The surface this nanobody covers lies at the N-terminal end of its target, Killer suppression protein from the Terrabacteria group. A short strand runs beside helices there, offering exposed backbone and a mix of greasy and polar side chains.

Target sequence: MELTFATARLQRLFESQRELCRIHGGRCAKKLMTRLADLVAAPTLDEFRRLPGRCHELDGNRRGQLALDVEGGRRLIFSPNGSNIRRADGGLDWALVESVCVLEVVDYHD

Starting nanobody: DVQLVESGGGSVQAGGSLRLSCAASGKTSSILTVGWFRQAPGKEREGVAAGIPVFGKTYYADSVKGRFTVSLDNAENTVYLQMNSLKPEDTALYYCAASVILSPYRLDPDKYAYWGQGTQVTVSS

Folding the sequences together gives this model.
């Protein structure tokens, strides 16, 4: 899928392996990069769903966003890009999502 | 709002080397992919090489693998194309291009929004 970053600061973080490791640790940094590579490689979000990380839609304040498990309770948060990506019931049609925007990395306490 | 300026083109004999430079200016912080393209007279524009800083990776057309190398100088906002073992079929107008989108189609010109004016490379036999 096509991939963008929500902010230049977030983009620069992912462009610096050293900074990514310093903030998240080496294992989490490696998994974050694997998750990004998988998002770019998958043709749709539906194809991506078959990969590890339990990708799922969020609700409440994050309605319209998705979460992807990374390491140690950390999650990659992203949103689908595009128009006409919804079913008649208003739900997201994952097979129609071909572009995503990376929003942040969060520590999700289980 | 990104401007790209190529330099370093010229004429060389087959087997020679050239180094192209691409200076980026403007809102360069949004650039996610840089690419080199070329167009010979009467031919379609084709992808030559691409660099993706987020993955620390470079990609090459099969016709130039092992001969051409892309490098980036982030401090100078400059992209380089080192061209070695040049052949007459490498003769073309070479373009620098930039994208604000990560795409799996790294050498597809339709995925690039910003383009330089081009620099001519001529390789004589």
């Amino acid at each position: 899928m096509e991939l963008t970053f929500a902010t230049a600061r977030l983009q620069r973080l992912f462009e610096s392996q050293r900074e990514l490791c310093r903030i998240h640790g080496g294992r989490c940094a490696k998994k974050l990069m694997t998750r990004l590579a998988d998002l770019v490689a998958a043709p749709t979000l539906d194809e991506f769903r078959r990969l590890p990380g339990r990708c799922h839609e969020l609700d409440g304040n994050r309605r319209g966003q998705l979460a992807l498990d990374v390491e140690g309770g950390r999650r990659l948060i992203f949103s689908p890009n595009g128009s006409n990506i919804r079913r008649a019931d208003g739900g997201l049609d994952w097979a129609l999502v071909e572009s995503v925007c990376v929003l942040e990395v969060v520590d999700y306490h289980d | 709002d990104v401007q790209l300026v190529e330099s370093g083109g010229g004429s060389v004999q087959a087997g020679g080397s050239l180094r192209l430079s691409c200076a980026a200016s403007g809102k360069t912080s949004s650039i996610l992919t840089v690419g080199w393209f070329r167009q010979a007279p009467g031919k379609e524009r084709e992808g030559v090489a691409a660099g993706i800083p987020v993955f620390g990776k470079t990609y090459y057309a099969d016709s130039v693998k092992g001969r051409f190398t892309v490098s980036l100088d982030n401090a100078e906002n400059t992209v380089y194309l080192q061209m070695n073992s040049l052949k007459p079929e490498d003769t073309a107008l070479y373009y620098c291009a930039a994208s604000v989108i990560l795409s799996p189609y790294r050498l597809d010109p339709d995925k690039y929004a910003y383009w330089g004016q081009g620099t001519q490379v001529t390789v004589s036999s």

Residues are numbered sequentially along each chain, with no antibody numbering scheme. All structures and binding outcomes here are computed, and none is measured. Each mutant is built on the baseline, the best design so far, and judged against it.

## L32R

In this model, L32R appears to leave the binder much worse at binding. L32, in CDR1, packs against the target's F5 and Q11, but the mutant has no reliable pose. A long, charged arginine likely suits that aromatic contact poorly.

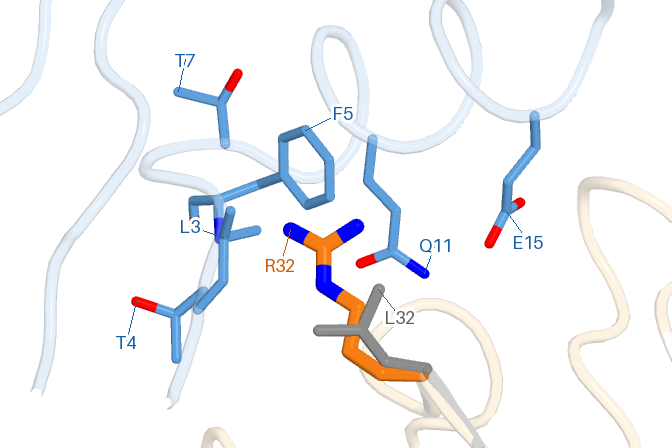
L32R overlaid on the baseline pose near target F5 and Q11, with the old side chain gray, the new one orange and target residues blue. These views use one predicted model apiece and draw its polar contacts as dashes; the discussion ignores those that don't recur across predictions.

## L32N+P104L

Following L32N+P104L, predicted binding is far weaker, and no dependable pose emerges. Asparagine removes the greasy surface facing target F5, while leucine replaces a CDR3 proline that only grazes target M1 and V40. Either swap could be responsible.

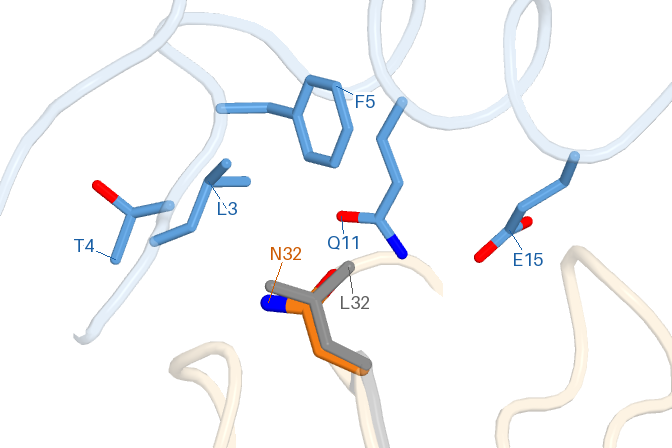
L32N overlaid on the baseline pose, beside target F5 and Q11.

## L102R

Here's what L102R does: it sharply lowers predicted affinity. L102, in CDR3, forms a backbone-to-backbone hydrogen bond with target L3 and packs against L3 and V40. The mutant cannot be placed with confidence, perhaps because a charge is costly among those hydrophobic neighbors.

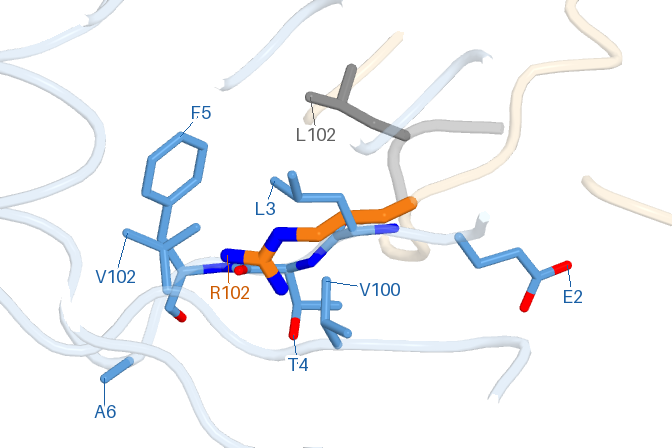
L102R overlaid on the baseline pose, near the target's E2 through A6, V100 and V102.

## S29N+L102W

S29N+L102W is expected to leave the binder holding on much less tightly. In CDR1, S29 hydrogen-bonds to target Q11 through backbone, which asparagine could also do. Tryptophan may be too bulky for the spot by target L3 and V40, but the pose is uncertain and the swaps are not separated.

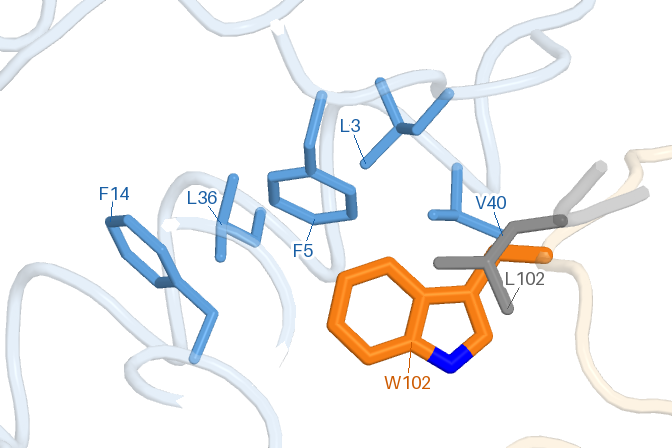
L102W among target L3, F5, F14, L36 and V40.

## S29Y

S29Y appears, in the model, to make a worse binder. Tyrosine keeps the backbone hydrogen bond to target Q11 and adds packing against A8 on the same helix. The contacts don't explain the decline, and they show that touching more of the target need not help.

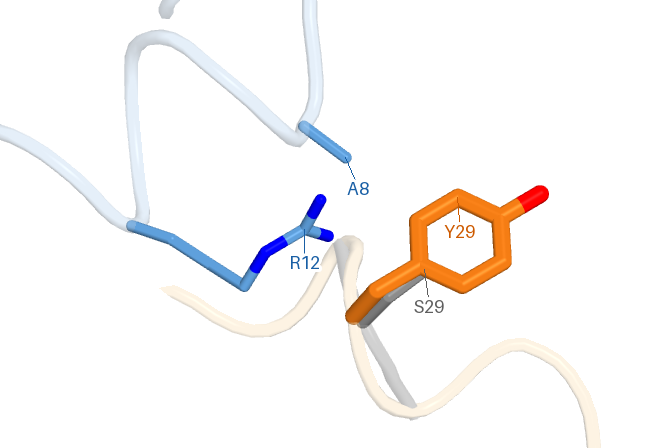
S29Y beside target A8 and R12.

## T33A

After T33A, the binder is predicted to bind more strongly. Neither threonine nor alanine at this CDR1 position makes steady contact with the target. The effect may be indirect, perhaps through how the loop holds neighboring L32. T33A joins the baseline.

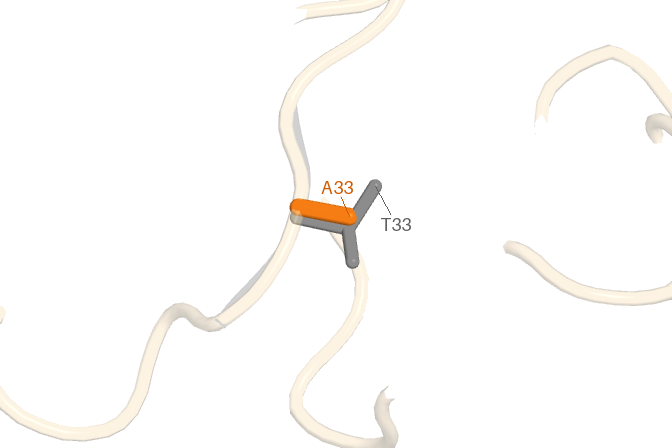
T33A, with no target residue close enough to draw.

## I31N+K111Y

With I31N+K111Y, computed affinity falls steeply and the pose becomes unreliable. In the baseline, CDR1's I31 makes a backbone hydrogen bond to target Q11, and CDR3's K111 forms a salt bridge with target E2. Neutral tyrosine cannot supply that bridge, though asparagine may also unsettle CDR1.

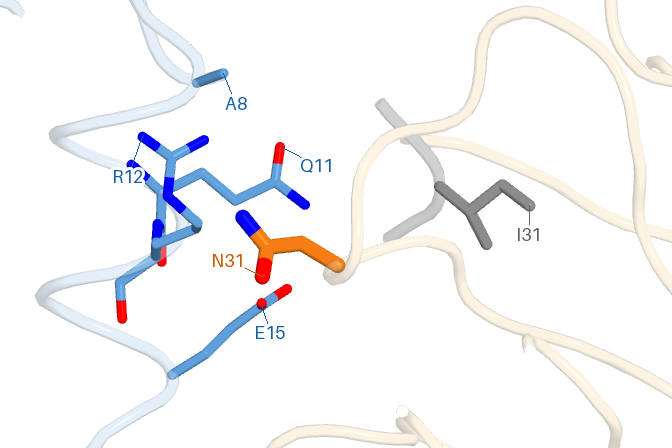
I31N overlaid on the baseline pose, near target A8, Q11, R12 and E15.

## P53A

P53A leaves the binder with a looser predicted grip. The CDR2 proline packs against target E15, whereas alanine makes no lasting contact. The ring probably provides both a packing surface and some stiffness for the loop.

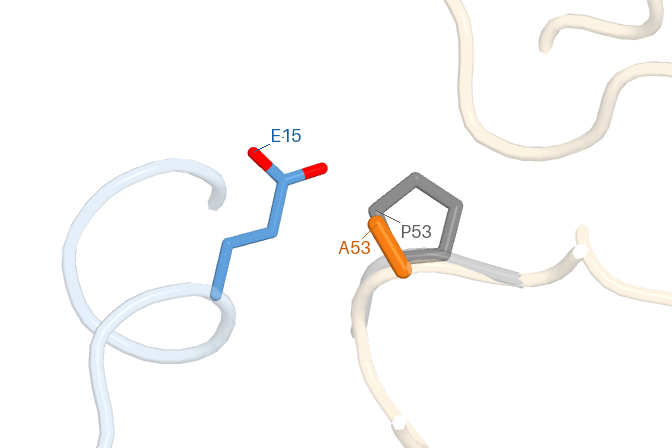
P53A next to target E15.

## S103T+P104A

In this model, S103T+P104A makes a better binder. S103 brushes target V40, and threonine, with its extra methyl, brushes M1 as well. P104 packs on V40 in the current baseline, while alanine only skims it. These small shifts in CDR3 don't explain the gain or say which swap matters. Both are carried forward.

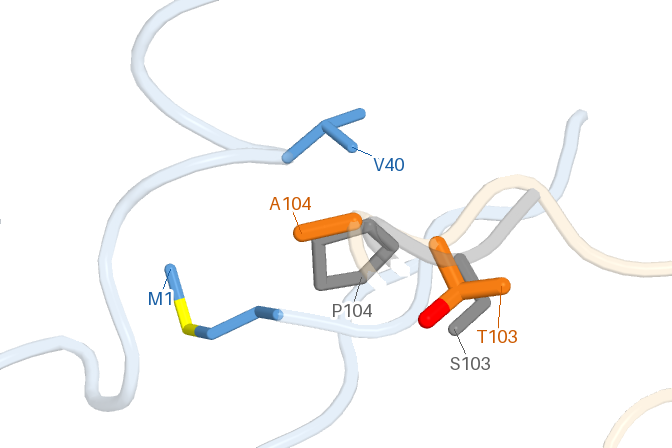
S103T and P104A near target M1 and V40.

## I31L+L32Y

Following I31L+L32Y, modelled binding is much weaker, with no trustworthy pose. Leucine alters the branching of a residue that hydrogen-bonds to target Q11. Tyrosine puts a larger, hydroxyl-tipped ring where L32 meets target F5 and Q11. The fit may be shape-sensitive at either position.

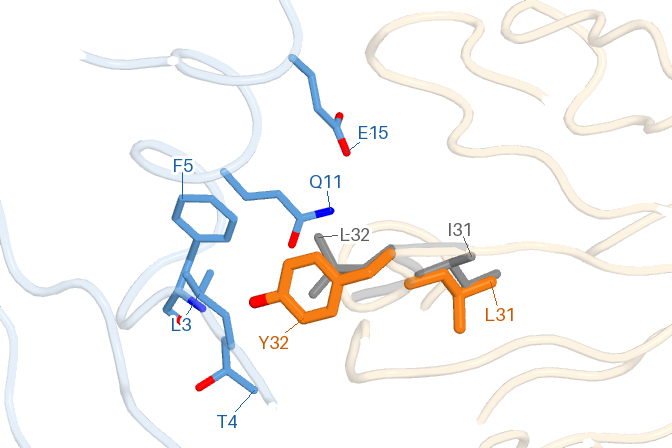
I31L and L32Y overlaid on the baseline pose, near target F5, Q11 and E15.

## F55L

Here's the prediction for F55L: affinity drops a long way. F55, in CDR2, spreads across the target's helical M33, L36, A37 and V40. Leucine reaches only L36 and A37. The binder's V54 picks up target F14 and L36, but the salt bridge from K111 to target E2 disappears.

Because this is a lone swap, it makes a clear point: being hydrophobic is not enough here. The broad ring seems to fill the patch and help seat the rest of the binder.

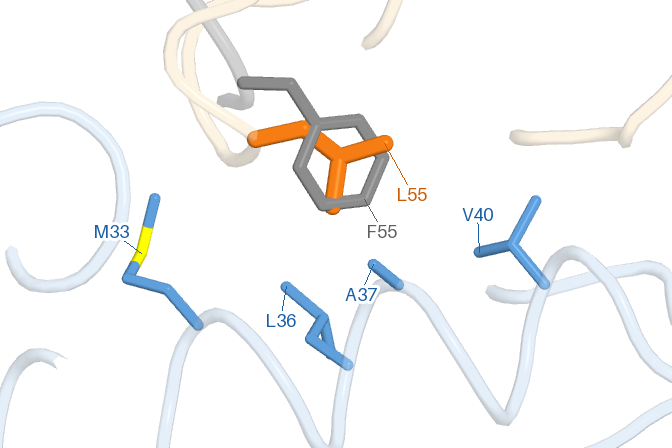
F55L against target M33, L36, A37 and V40.

## V54I+V100S

V54I+V100S is expected to bind far less tightly, and its position on the target is unresolved. V54, in CDR2, packs on target F5 and E15, where isoleucine's extra carbon might crowd. The binder's V100 only grazes target T4, but a polar serine could change how CDR3 folds.

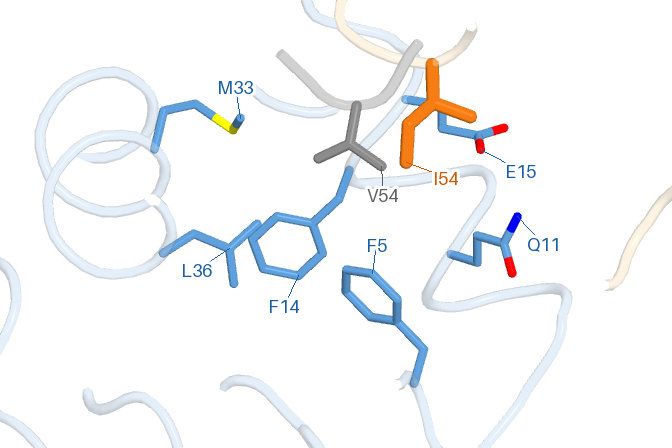
V54I overlaid on the baseline pose, near target F5, F14 and E15.

## V54I+L102A

In the model, V54I+L102A appears to be much worse at binding, with no convincing pose. Alanine removes most of the side chain that meets target L3 and V40. V54I is again a suspect, but it comes with a partner both times, so its own effect is unknown.

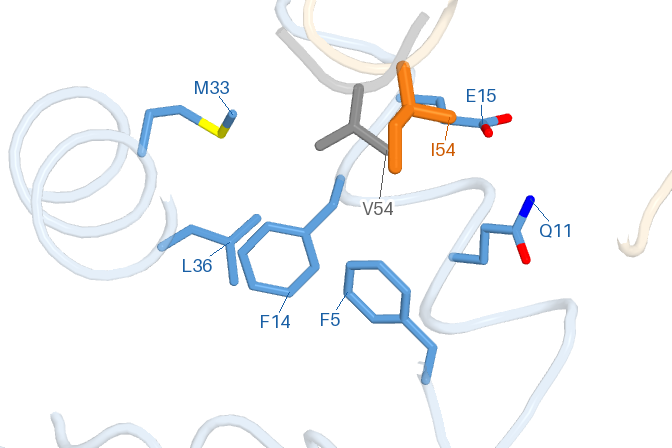
V54I overlaid on the baseline pose, with target F5, Q11, F14, E15, M33 and L36.

## I101F+A104I

After I101F+A104I, predicted binding is far weaker and the pose is in doubt. I101 packs against target E2, while A104 lightly touches target V40. Both swaps add bulk to CDR3, and either might push L102 away from the target strand.

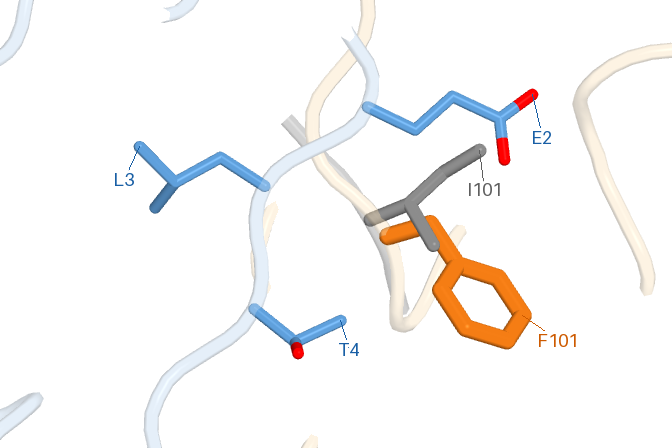
I101F overlaid on the baseline pose, beside target E2, L3 and T4.

## S29D+S30G

S29D+S30G raises predicted affinity. Position 29 gives up its backbone hydrogen bond to target Q11 and packs on target A8. Position 30, previously just grazing Q11, takes over the hydrogen bond.

Glycine's flexibility may let CDR1 settle more comfortably, though neither swap is tested alone. Aspartate lies near target R12, but no salt bridge is seen. Both swaps enter the baseline.

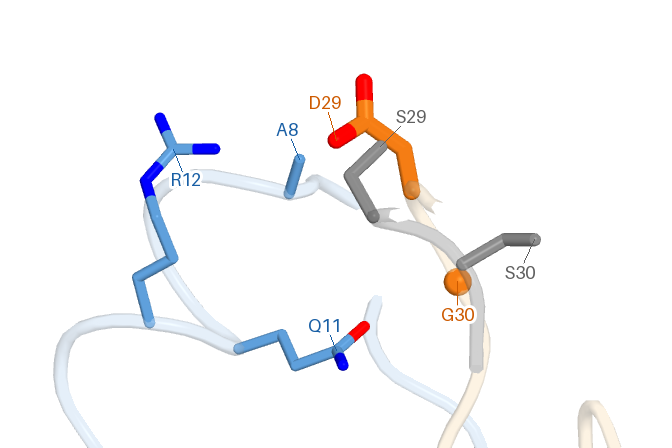
S29D and S30G beside target A8, Q11 and R12.

## I31R+L102G

I31R+L102G is predicted to loosen binding greatly, and no firm pose is found. Arginine brings charge to a residue that hydrogen-bonds to target Q11. Glycine strips away the side chain that packs on target L3 and V40, and may slacken the backbone pairing too. Their effects cannot be disentangled.

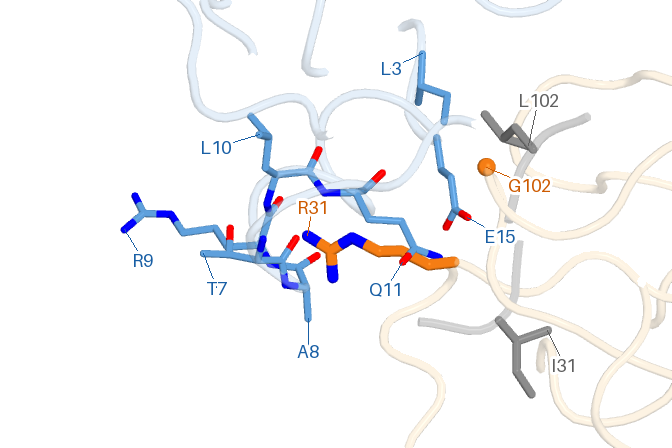
I31R and L102G overlaid on the baseline pose, near target L3, A8, Q11 and E15.

## G30Q+V54K

In this model, G30Q+V54K leaves a much poorer binder with no settled pose. Glutamine restricts the backbone that now bonds to target Q11. Lysine might seem a match for target E15, but it also replaces valine's compact, nonpolar contact with target F5. Either could cause the loss.

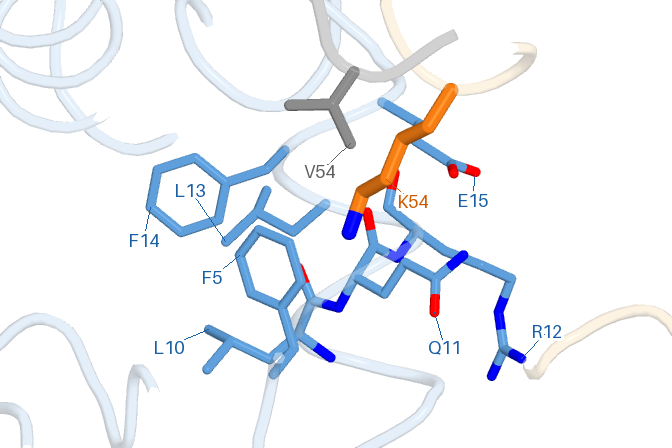
V54K overlaid on the baseline pose, near target F5, F14 and E15.

## I101T+K111R

Following I101T+K111R, computed binding weakens dramatically and the pose is uncertain. Both positions face target E2. Threonine offers less packing surface than isoleucine, while arginine keeps the positive charge but changes its shape and reach. Preserving the charge is not enough in this combination.

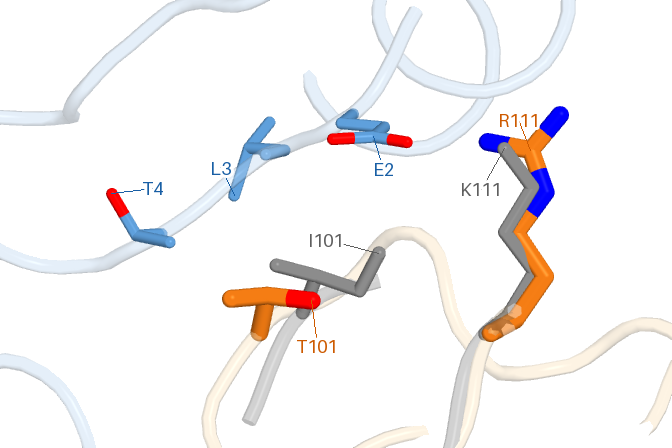
I101T and K111R overlaid on the baseline pose, beside target E2, L3 and T4.

## F55V+T103S

Here's what F55V+T103S does: it cuts predicted affinity sharply, leaving no credible pose. Serine undoes an earlier swap at a light contact with target M1 and V40. Valine is even smaller than the leucine tried at 55, so poor coverage of the target's M33 to V40 patch is the likelier cause.

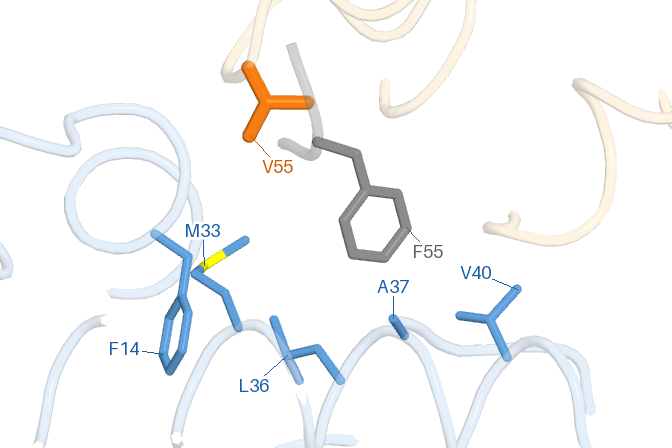
F55V overlaid on the baseline pose, near target F14, M33, L36, A37 and V40.

## What this target wants

The best design carries S29D+S30G+T33A+S103T+P104A. It has a confidently modelled interface and is predicted to bind far better than the starting nanobody.

Final sequence: DVQLVESGGGSVQAGGSLRLSCAASGKTDGILAVGWFRQAPGKEREGVAAGIPVFGKTYYADSVKGRFTVSLDNAENTVYLQMNSLKPEDTALYYCAASVILTAYRLDPDKYAYWGQGTQVTVSS

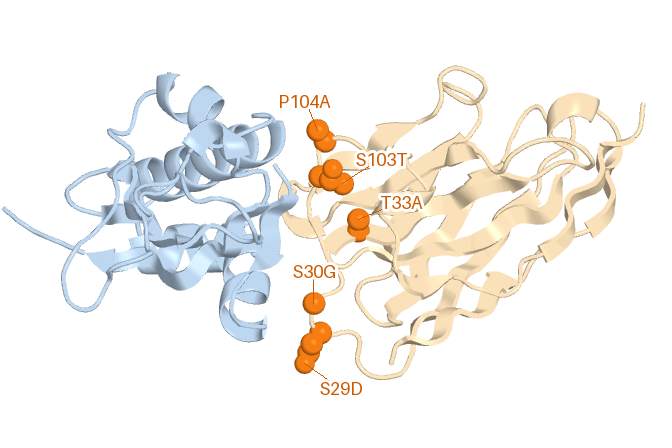
The final complex, with the target pale blue, the binder pale orange and side chains that differ from the start as orange spheres.

The predictions favor keeping the central contacts, with the clearest evidence coming from lone swaps. The binder's F55 supplies a broad aromatic ring for target M33, L36, A37 and V40. L32 and L102 supply medium-sized hydrophobic side chains, the first for target F5 and Q11, the second for target L3 and V40, along with backbone pairing to L3. P53 rests its ring against target E15.

They also favor a compact V54 by target F5, I101 and a positive K111 at target E2, and backbone hydrogen bonds from G30 and I31 to target Q11. These preferences are less certain, since those positions change only in paired swaps.

The modelled gains come from small side chains at the margins, at binder positions 29, 30, 33, 103 and 104. The changes to avoid are arginine at 32 or 102, a smaller side chain at 53 or 55, and a bulky tyrosine at 29.